The target is a DUF469 domain-containing protein.

Target sequence: MATNRSRRLRKKLHIDEFQELGFSVAWRFPEGTSEEQIDQTVDAFINEVIEPNKLAFDGSGYLVWEGLICKQEIGKCTEEHQATVRSWLEGRGFEDVRISELFDVWWD

Starting minibinder sequence: MDVRRIFERLRSGEEVSEEFVEEVRRRMISGYVARKRELLERAEEDEEFSELLYRLIMELRERFGLSGIMAIRVILVLAEQ

In silico complex, binder last:
Amino acid sequence: MATNRSRRLRKKLHIDEFQELGFSVAWRFPEGTSEEQIDQTVDAFINEVIEPNKLAFDGSGYLVWEGLICKQEIGKCTEEHQATVRSWLEGRGFEDVRISELFDVWWD
Amino acid sequence: MDVRRIFERLRSGEEVSEEFVEEVRRRMISGYVARKRELLERAEEDEEFSELLYRLIMELRERFGLSGIMAIRVILVLAEQ
Repeated sequence: MATNRSRRLRKKLHIDEFQELGFSVAWRFPEGTSEEQIDQTVDAFINEVIEPNKLAFDGSGYLVWEGLICKQEIGKCTEEHQATVRSWLEGRGFEDVRISELFDVWWD
Repeated sequence: MDVRRIFERLRSGEEVSEEFVEEVRRRMISGYVARKRELLERAEEDEEFSELLYRLIMELRERFGLSGIMAIRVILVLAEQ
């Protein structure tokens, strides 16, 4: 439950018309996937999707991965960003890819 | 976190270069969501901290063209040093 006190810094940022939209992503590796394969896949995700689209990814996991995607520069993630991320992960064979709606990363 | 110390390191220019910021842009930060939440909660409780954090975020945004979220990433990395 959010309180009025939780909004002071966020409100100052909004006064400067500083809205940033991002989204979360989650996926799952099959049982038995090695740590090396996990690391290689996440590195490829960053190098092939995140960096080329000037996004940033803050995620963690072992077999189950979840993280936040936002822009490197001021601005809003778009539905095209969500589609690109989903397509890459599904192209890698992940079946239960979950992508959130776009949300204001400062008010989550 | 000592935001005043982070300001001093940023202004020195030796520890915060374009190369450093570029590297931070590409890396993940373990526990980022939780660490961001803790930072913002402190800013809600301490007006002086909040003002300093805001100014630091704005300086990083203007100097390096960063989103506010990416500015926080840089701040968290600097705080670990």

All structures and binding outcomes described here are computational predictions, and none has been measured.

## Mutant 1: E47Q, S50K and M70H

Following E47Q, S50K and M70H, the complex shows greatly impaired predicted binding, and the starting design remains the running best. Before the edits, binder Met70 in helix 5 rests against target Ala56 and Gln72, whereas binder Glu47 and Ser50 only graze target Arg8 and Leu9, respectively. The mutant cannot be placed reliably on the target. Exchanging a flexible, nonpolar methionine for a polar ring is a plausible cause, but the edits are not tested separately.

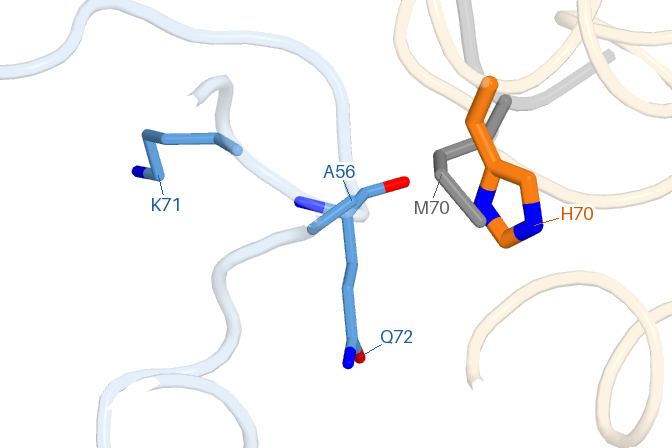
M70H beside target Ala56, Lys71 and Gln72, with the old side chain in gray, the new one in orange and target residues in blue. Throughout, dashed lines are the polar contacts of just the one model drawn; a bond that most other predictions lack is treated as absent in the text.

## Mutant 2: R73E

Once it carries R73E, the binder is predicted to hold the target far more loosely, so the edit is dropped. Binder Arg73, in helix 5, forms a salt bridge with target Asp58. Although the mutant's contacts are uncertain, reversing the charge probably turns that attraction into repulsion between carboxylates.

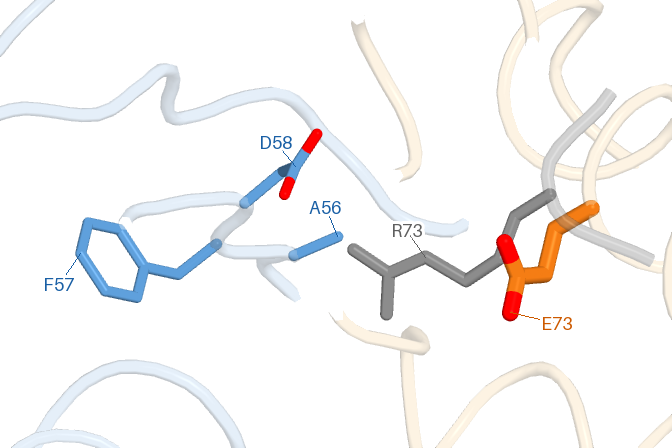
R73E with target Ala56, Phe57 and Asp58.

## Mutant 3: M28W, L40F and Y54R

If M28W, L40F and Y54R are introduced, binding is expected to weaken, and none is kept. Binder Met28 extends from a loop onto a hydrophobic patch of target Val42, Ile46, Phe57 and Trp65. Binder Leu40 meets target Trp106, and binder Tyr54 lies against target Leu9, Lys12 and Leu13. No dependable arrangement emerges for the mutant. The larger rings may fit poorly, or arginine may be unfavorable beside target Lys12, but these effects cannot be told apart.

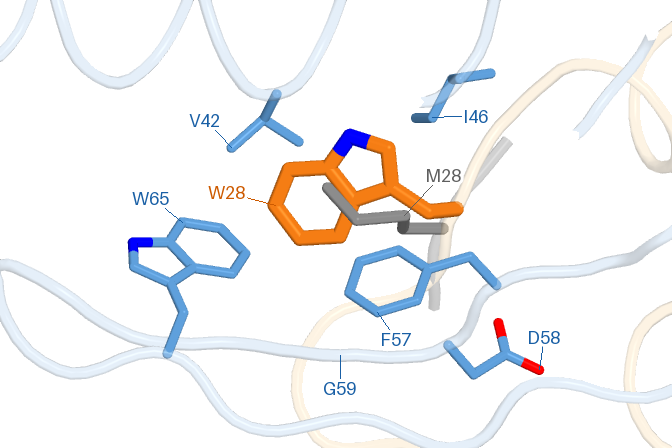
M28W with target Val42, Ile46, Phe57 and Trp65.

## Mutant 4: E44W

If E44W goes ahead, the running best is predicted to remain much the better binder. Binder Glu44, in helix 3, lies against target Arg5, in a basic stretch near the target's N terminus. Tryptophan removes a complementary charge and adds considerable bulk. The bulk may be hard to accommodate, but the mutant's placement is uncertain and the modest original contact does not explain so large a loss.

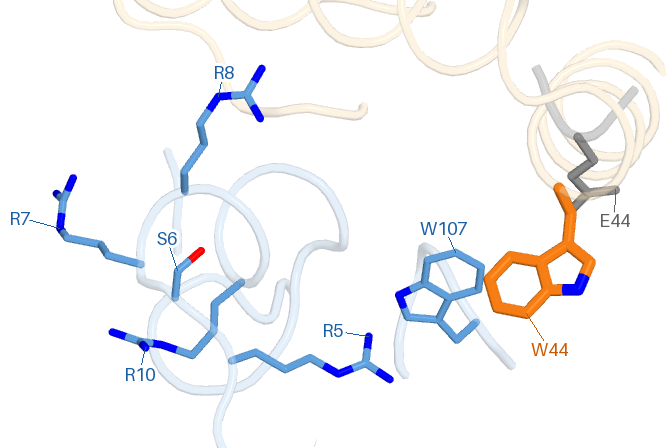
E44W with target Arg5, Arg7, Arg8, Arg10 and Trp107.

## Mutant 5: S67L

Following S67L, the complex shows impaired predicted binding, and the edit is set aside. Binder Ser67, in the loop before helix 5, hydrogen-bonds to the backbone of target Lys71 and Gln72. It also pairs its own backbone with that of target Gln72 and touches target Glu73. The mutant has no reliable model, but leucine lacks a hydroxyl and probably crowds this close approach of the chains.

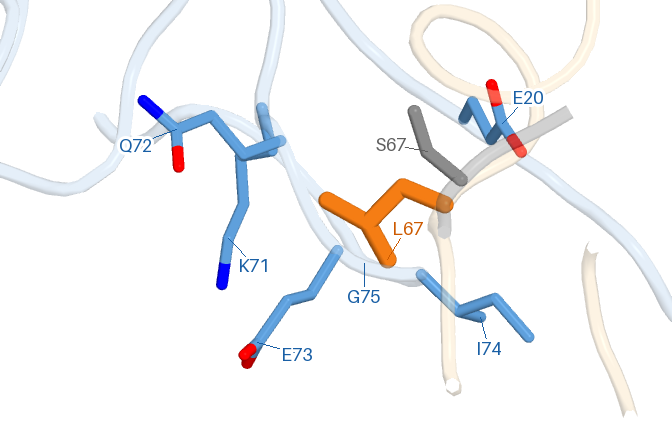
S67L laid onto the earlier design's pose, with target Glu20, Lys71, Gln72 and Glu73.

## Mutant 6: S67N

Once S67N is in place, the binder is predicted to bind far more loosely than the running best, so serine stays. Asparagine can form hydrogen bonds, but its amide is larger and reaches farther than the serine hydroxyl. With the new contacts unresolved, a reasonable inference is that the backbone of target Lys71 and Gln72 needs a partner of the proper size and geometry, and that polarity alone is insufficient.

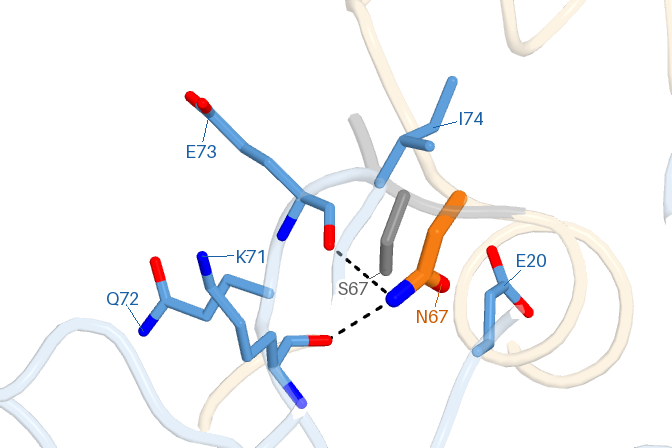
S67N with target Glu20, Lys71, Gln72 and Glu73.

## Mutant 7: M28P, Y54H and R73K

If M28P, Y54H and R73K are introduced, binding is expected to weaken, and the running best is unchanged. Proline at binder position 28 shortens the side chain that reaches the hydrophobic patch around target Phe57, and it constrains the loop. Histidine offers target Leu9 and Leu13 less nonpolar surface than tyrosine, while lysine preserves the charge facing target Asp58. The modelled complex is too uncertain to assign the loss to any one edit.

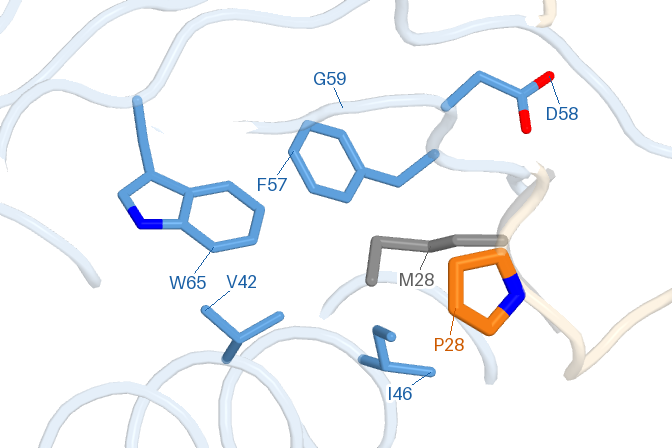
M28P laid onto the earlier design's pose, with target Val42, Ile46, Phe57 and Trp65.

## Mutant 8: I29Q

If I29Q goes ahead, the running best is predicted to stay the better binder by a wide margin. Binder Ile29, a loop residue, hydrogen-bonds to target Asp58 through its backbone. Glutamine could in principle do the same, so this contact does not explain the result, and the mutant's own contacts are undetermined. The branched, nonpolar isoleucine may help hold the loop in shape.

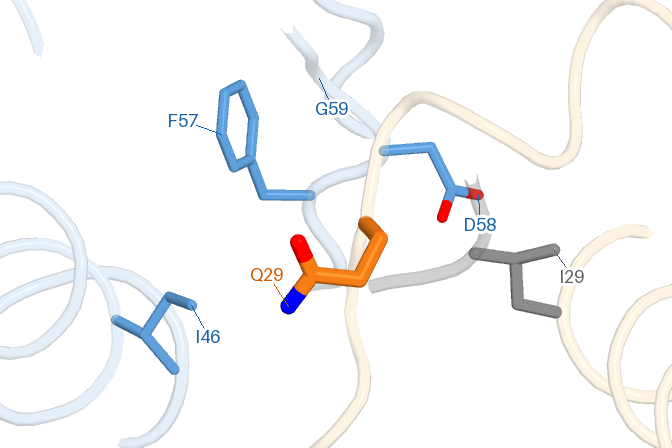
I29Q laid onto the earlier design's pose, with target Ile46, Phe57, Asp58 and Gly59.

## Mutant 9: K36L, Y54F and G68P

Following K36L, Y54F and G68P, predicted binding is severely impaired, and the set is discarded. Binder Lys36, in helix 3, donates a hydrogen bond to the backbone of target Val105, and the backbone of binder Gly68, at the start of helix 5, bonds to target Glu20. Leucine has no side-chain donor and proline has no amide hydrogen, so either edit could break a bond. Y54F removes only a hydroxyl. No trustworthy structure is available to check these possibilities.

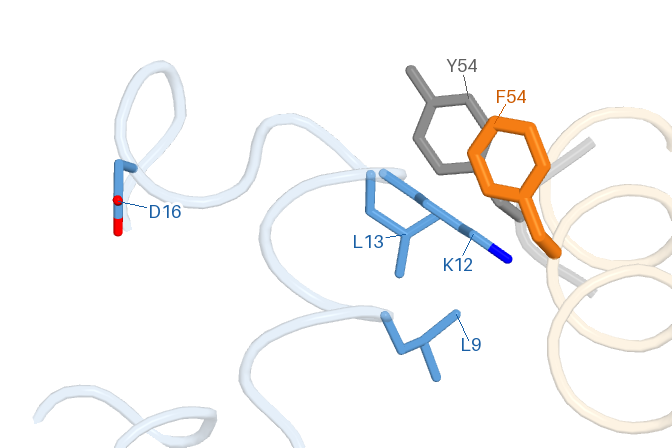
Y54F with target Leu9, Lys12, Leu13 and Asp16.

## Mutant 10: V33R

Once it carries V33R, the binder is predicted to bind more tightly, and this mutant becomes the running best. Binder Val33, in helix 3, only just reaches target Leu68. Arginine lies against that leucine and forms a salt bridge with target Asp108. The gain probably reflects the suitability of a long aliphatic stem and a charged tip for a site with both nonpolar and acidic residues.

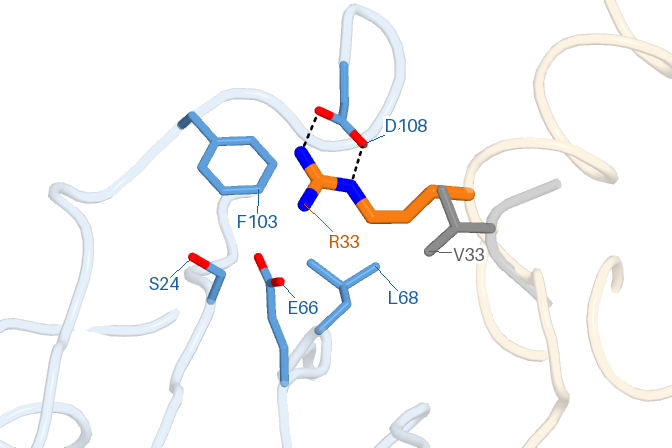
V33R with target Leu68, Phe103 and Asp108.

## Mutant 11: R61E

If R61E is introduced, binding is expected to improve, and the edit is carried forward with V33R. Binder Arg61, in helix 4, leans on target Ile74. Glutamate instead hydrogen-bonds to target His14, although it lies near the like-charged target Glu20.

Elsewhere, binder Arg33 gains contact with target Phe103, binder Lys36 bonds to the backbone of target Trp106, and binder Arg37 forms a salt bridge with target Asp108. Binder Glu44 leaves target Arg5, and binder Glu51 and Tyr54 lose, respectively, their salt bridge and packing with target Lys12. The benefit may therefore come from this wider adjustment as well as from the local hydrogen bond.

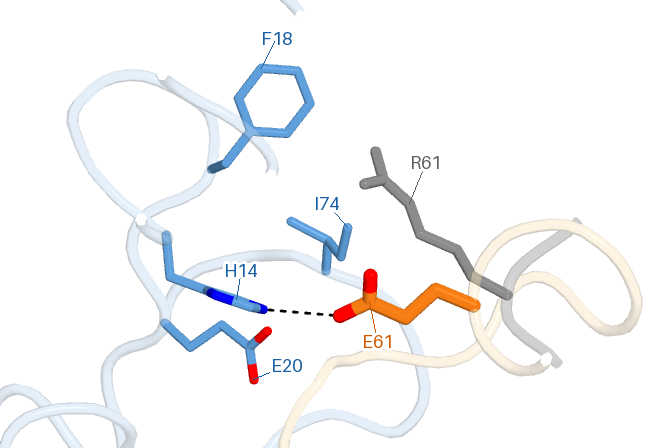
R61E with target His14, Phe18, Glu20 and Ile74.

## Mutant 12: R25D, L40W and G68I

If R25D, L40W and G68I go ahead, the running best is predicted to remain far superior. The binder adopts a different orientation. Its Arg25, in helix 2, touches and hydrogen-bonds to target Gln72, whereas aspartate finds no lasting partner. Binder Leu40 only brushes target Trp106, while tryptophan meets target Leu13, Ile15 and Trp107. Isoleucine at binder position 68 trades the backbone bond to target Glu20 for contact with target Lys12, Leu13, Trp106 and Trp107. The new nonpolar contacts apparently fail to compensate for the lost arrangement, though no single edit can be blamed.

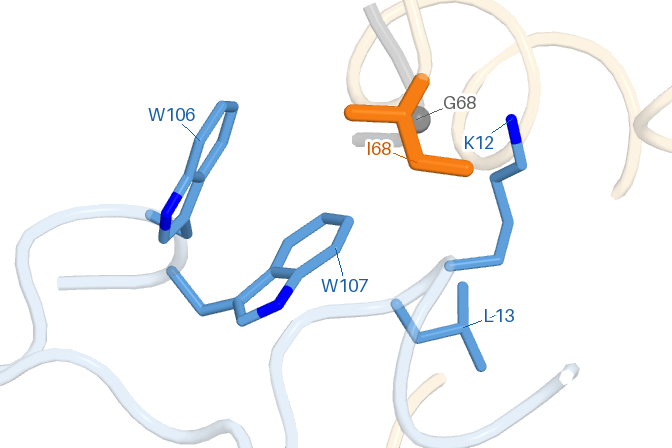
G68I with the old binder laid onto the new pose, beside target Lys12, Leu13, Trp106 and Trp107.

## Mutant 13: S30G, Y32F and R73K

Following S30G, Y32F and R73K, the complex shows improved predicted binding, and all three edits join the running best. Glycine gives up the marginal contact between binder Ser30 and target Ser60. Binder Phe32 sits against target Asp58 and Leu68 just as tyrosine does, and binder Lys73 preserves the salt bridge to target Asp58. Binder Tyr54 also regains contact with target Lys12.

These small differences do not clearly explain the gain or identify its source. They do show that lysine is acceptable at binder position 73, which points to M28P or Y54H as the likelier liability in mutant 7.

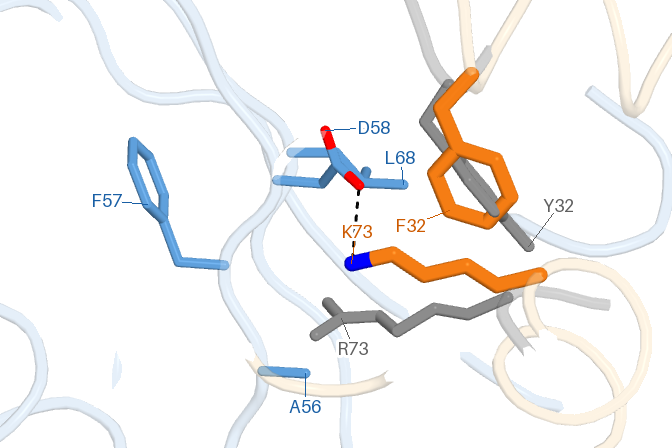
Y32F and R73K with target Ala56, Phe57, Asp58 and Leu68.

## Mutant 14: M70D

Once M70D is in place, the binder is predicted to bind far more loosely, and methionine is retained. Binder Met70 covers target Ala56 and Gln72, while the mutant has no well-defined binding mode. A short, charged aspartate probably loses this packing and is costly to remove from water. The result is consistent with M70H contributing to the loss in mutant 1.

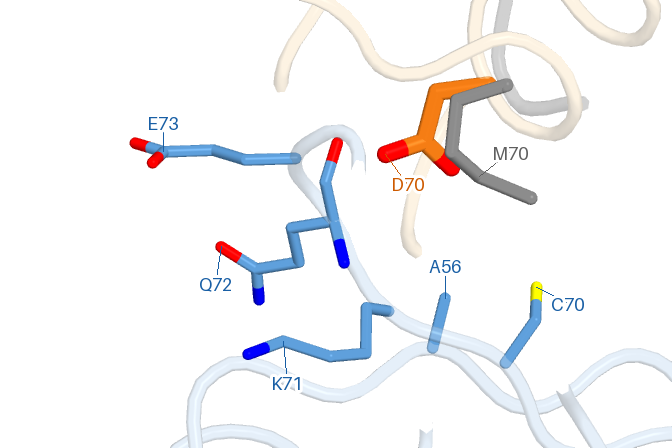
M70D laid onto the earlier design's pose, with target Ala56, Cys70 and Gln72.

## Mutant 15: R33W

If R33W is introduced, binding is expected to weaken, so arginine stays. Tryptophan at binder position 33 keeps the contacts with target Leu68 and Phe103 and adds target Val105. It also touches target Asp108 but cannot form a salt bridge with it. Charge pairing therefore appears to be worth more here than additional nonpolar surface.

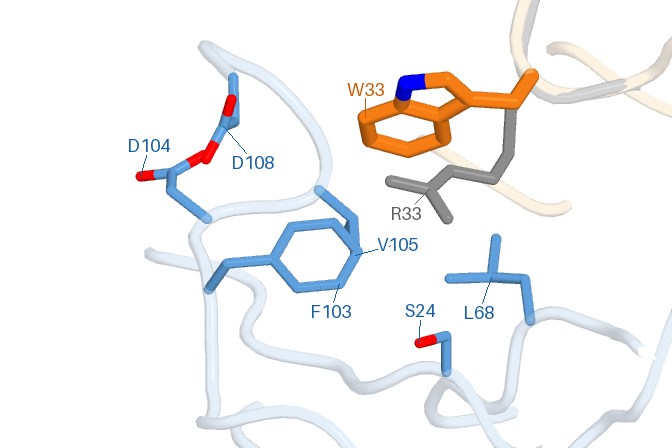
R33W with target Leu68, Phe103, Val105 and Asp108.

## Mutant 16: L40A, E44H and Y54F

If L40A, E44H and Y54F go ahead, the running best is roughly matched in predicted binding, and it keeps its place. Binder Ala40 loses leucine's contact with target Trp106, and binder His44 loses glutamate's faint contact with target Trp107. Binder Phe54 stays on target Trp106 but leaves target Lys12, while the backbone of binder Gly30 gains a hydrogen bond to target Asp58. The edited positions seem tolerant in this background, although gains and losses may cancel. The contrast with E44W could reflect histidine's smaller size or the earlier departure of this position from target Arg5.

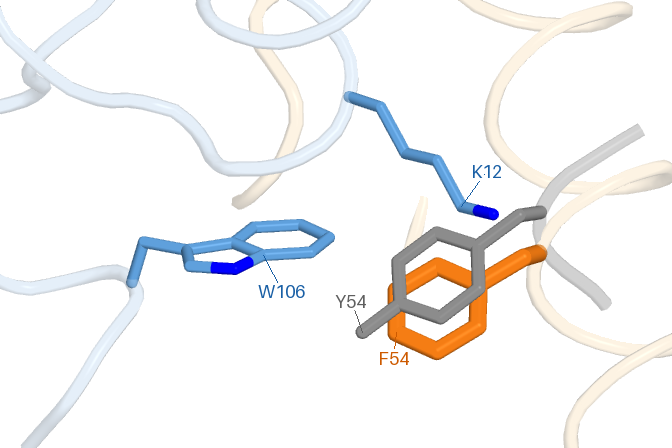
Y54F with target Lys12 and Trp106.

## Mutant 17: Y54Q

Following Y54Q, predicted binding is essentially unchanged, and tyrosine is kept. Binder Tyr54, in helix 4, contacts target Lys12 and Trp106, whereas glutamine contacts only the lysine. This isolated edit suggests that the aromatic ring contributes little in the running best.

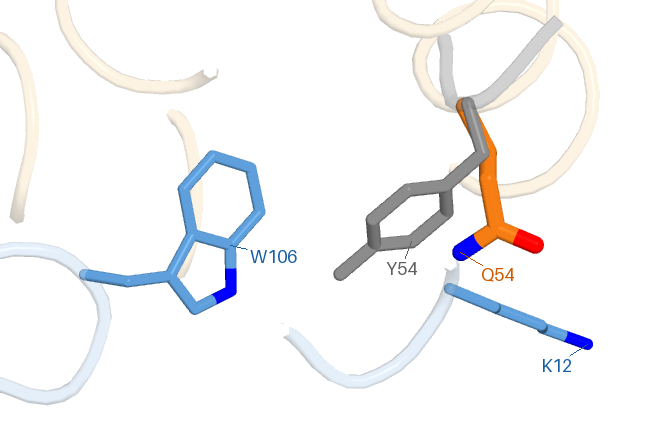
Y54Q with target Lys12 and Trp106.

## Mutant 18: R25N, K36W and S67K

Once it carries R25N, K36W and S67K, the binder is predicted to bind far more loosely, and the edits are rejected. In the running best, binder Arg25 rests on target Gln72, binder Lys36 bonds to the backbone of target Val105, Trp106 and Asp108, and binder Ser67 bonds to that of target Lys71 and Gln72. The mutant cannot be positioned with confidence. Given the other edits at binder position 67, S67K alone might account for the loss, but tryptophan is also unlikely to reproduce the bonds of binder Lys36.

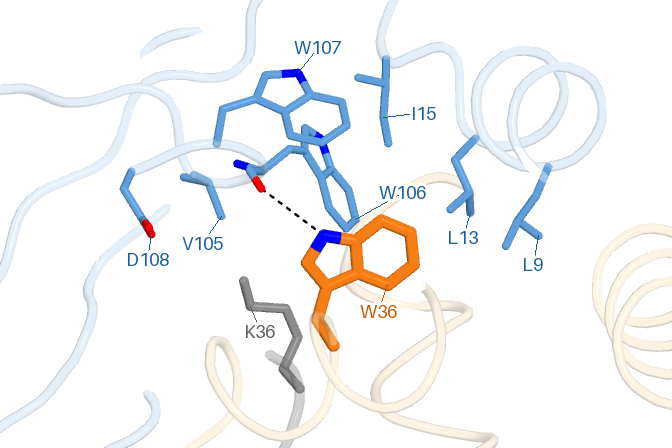
K36W with target Val105, Trp106, Trp107 and Asp108.

## Overall best design

Mutant 13 is the overall best. It carries S30G, Y32F, V33R, R61E and R73K, has a confidently modelled interface, and is predicted to bind far better than the starting design.

Final sequence: MDVRRIFERLRSGEEVSEEFVEEVRRRMIGGFRARKRELLERAEEDEEFSELLYRLIMELEERFGLSGIMAIKVILVLAEQ

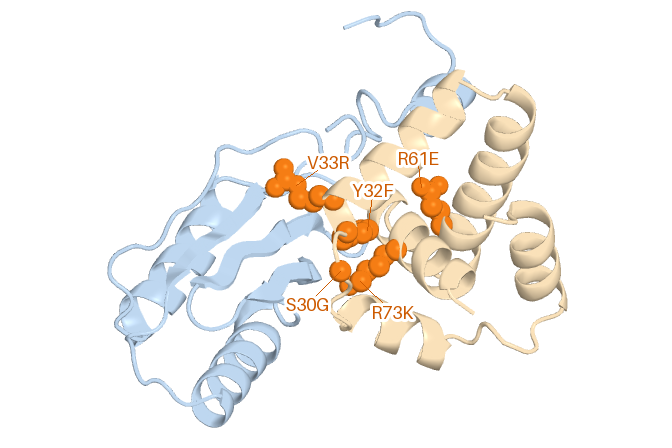
The whole final complex, with the target in pale blue, the binder in pale orange and side chains that differ from the start as orange spheres.

## What the target wants from a binder

The predictions favor positive charge facing target Asp108 and Asp58. Arginine is preferred to valine or tryptophan at binder position 33, supported by binder Arg37, and either lysine or arginine serves at position 73. Glutamate is preferred to arginine at binder position 61, beside target His14.

They also favor a small serine at binder position 67 against the target backbone, methionine at 70 over target Ala56, and isoleucine at 29. Binder Met28 on the hydrophobic patch, and binder Lys36 and Gly68 with their hydrogen bonds, appear worth preserving, although each is edited only in combination. An aromatic ring fits at binder position 32, while positions 40, 44 and 54 tolerate some variation in the final design.

The predictions argue against acidic residues at binder positions 70 and 73, larger side chains at 67, glutamine at 29, tryptophan at 44 (tested only in the starting design), and trading the salt bridge at 33 for hydrophobic bulk.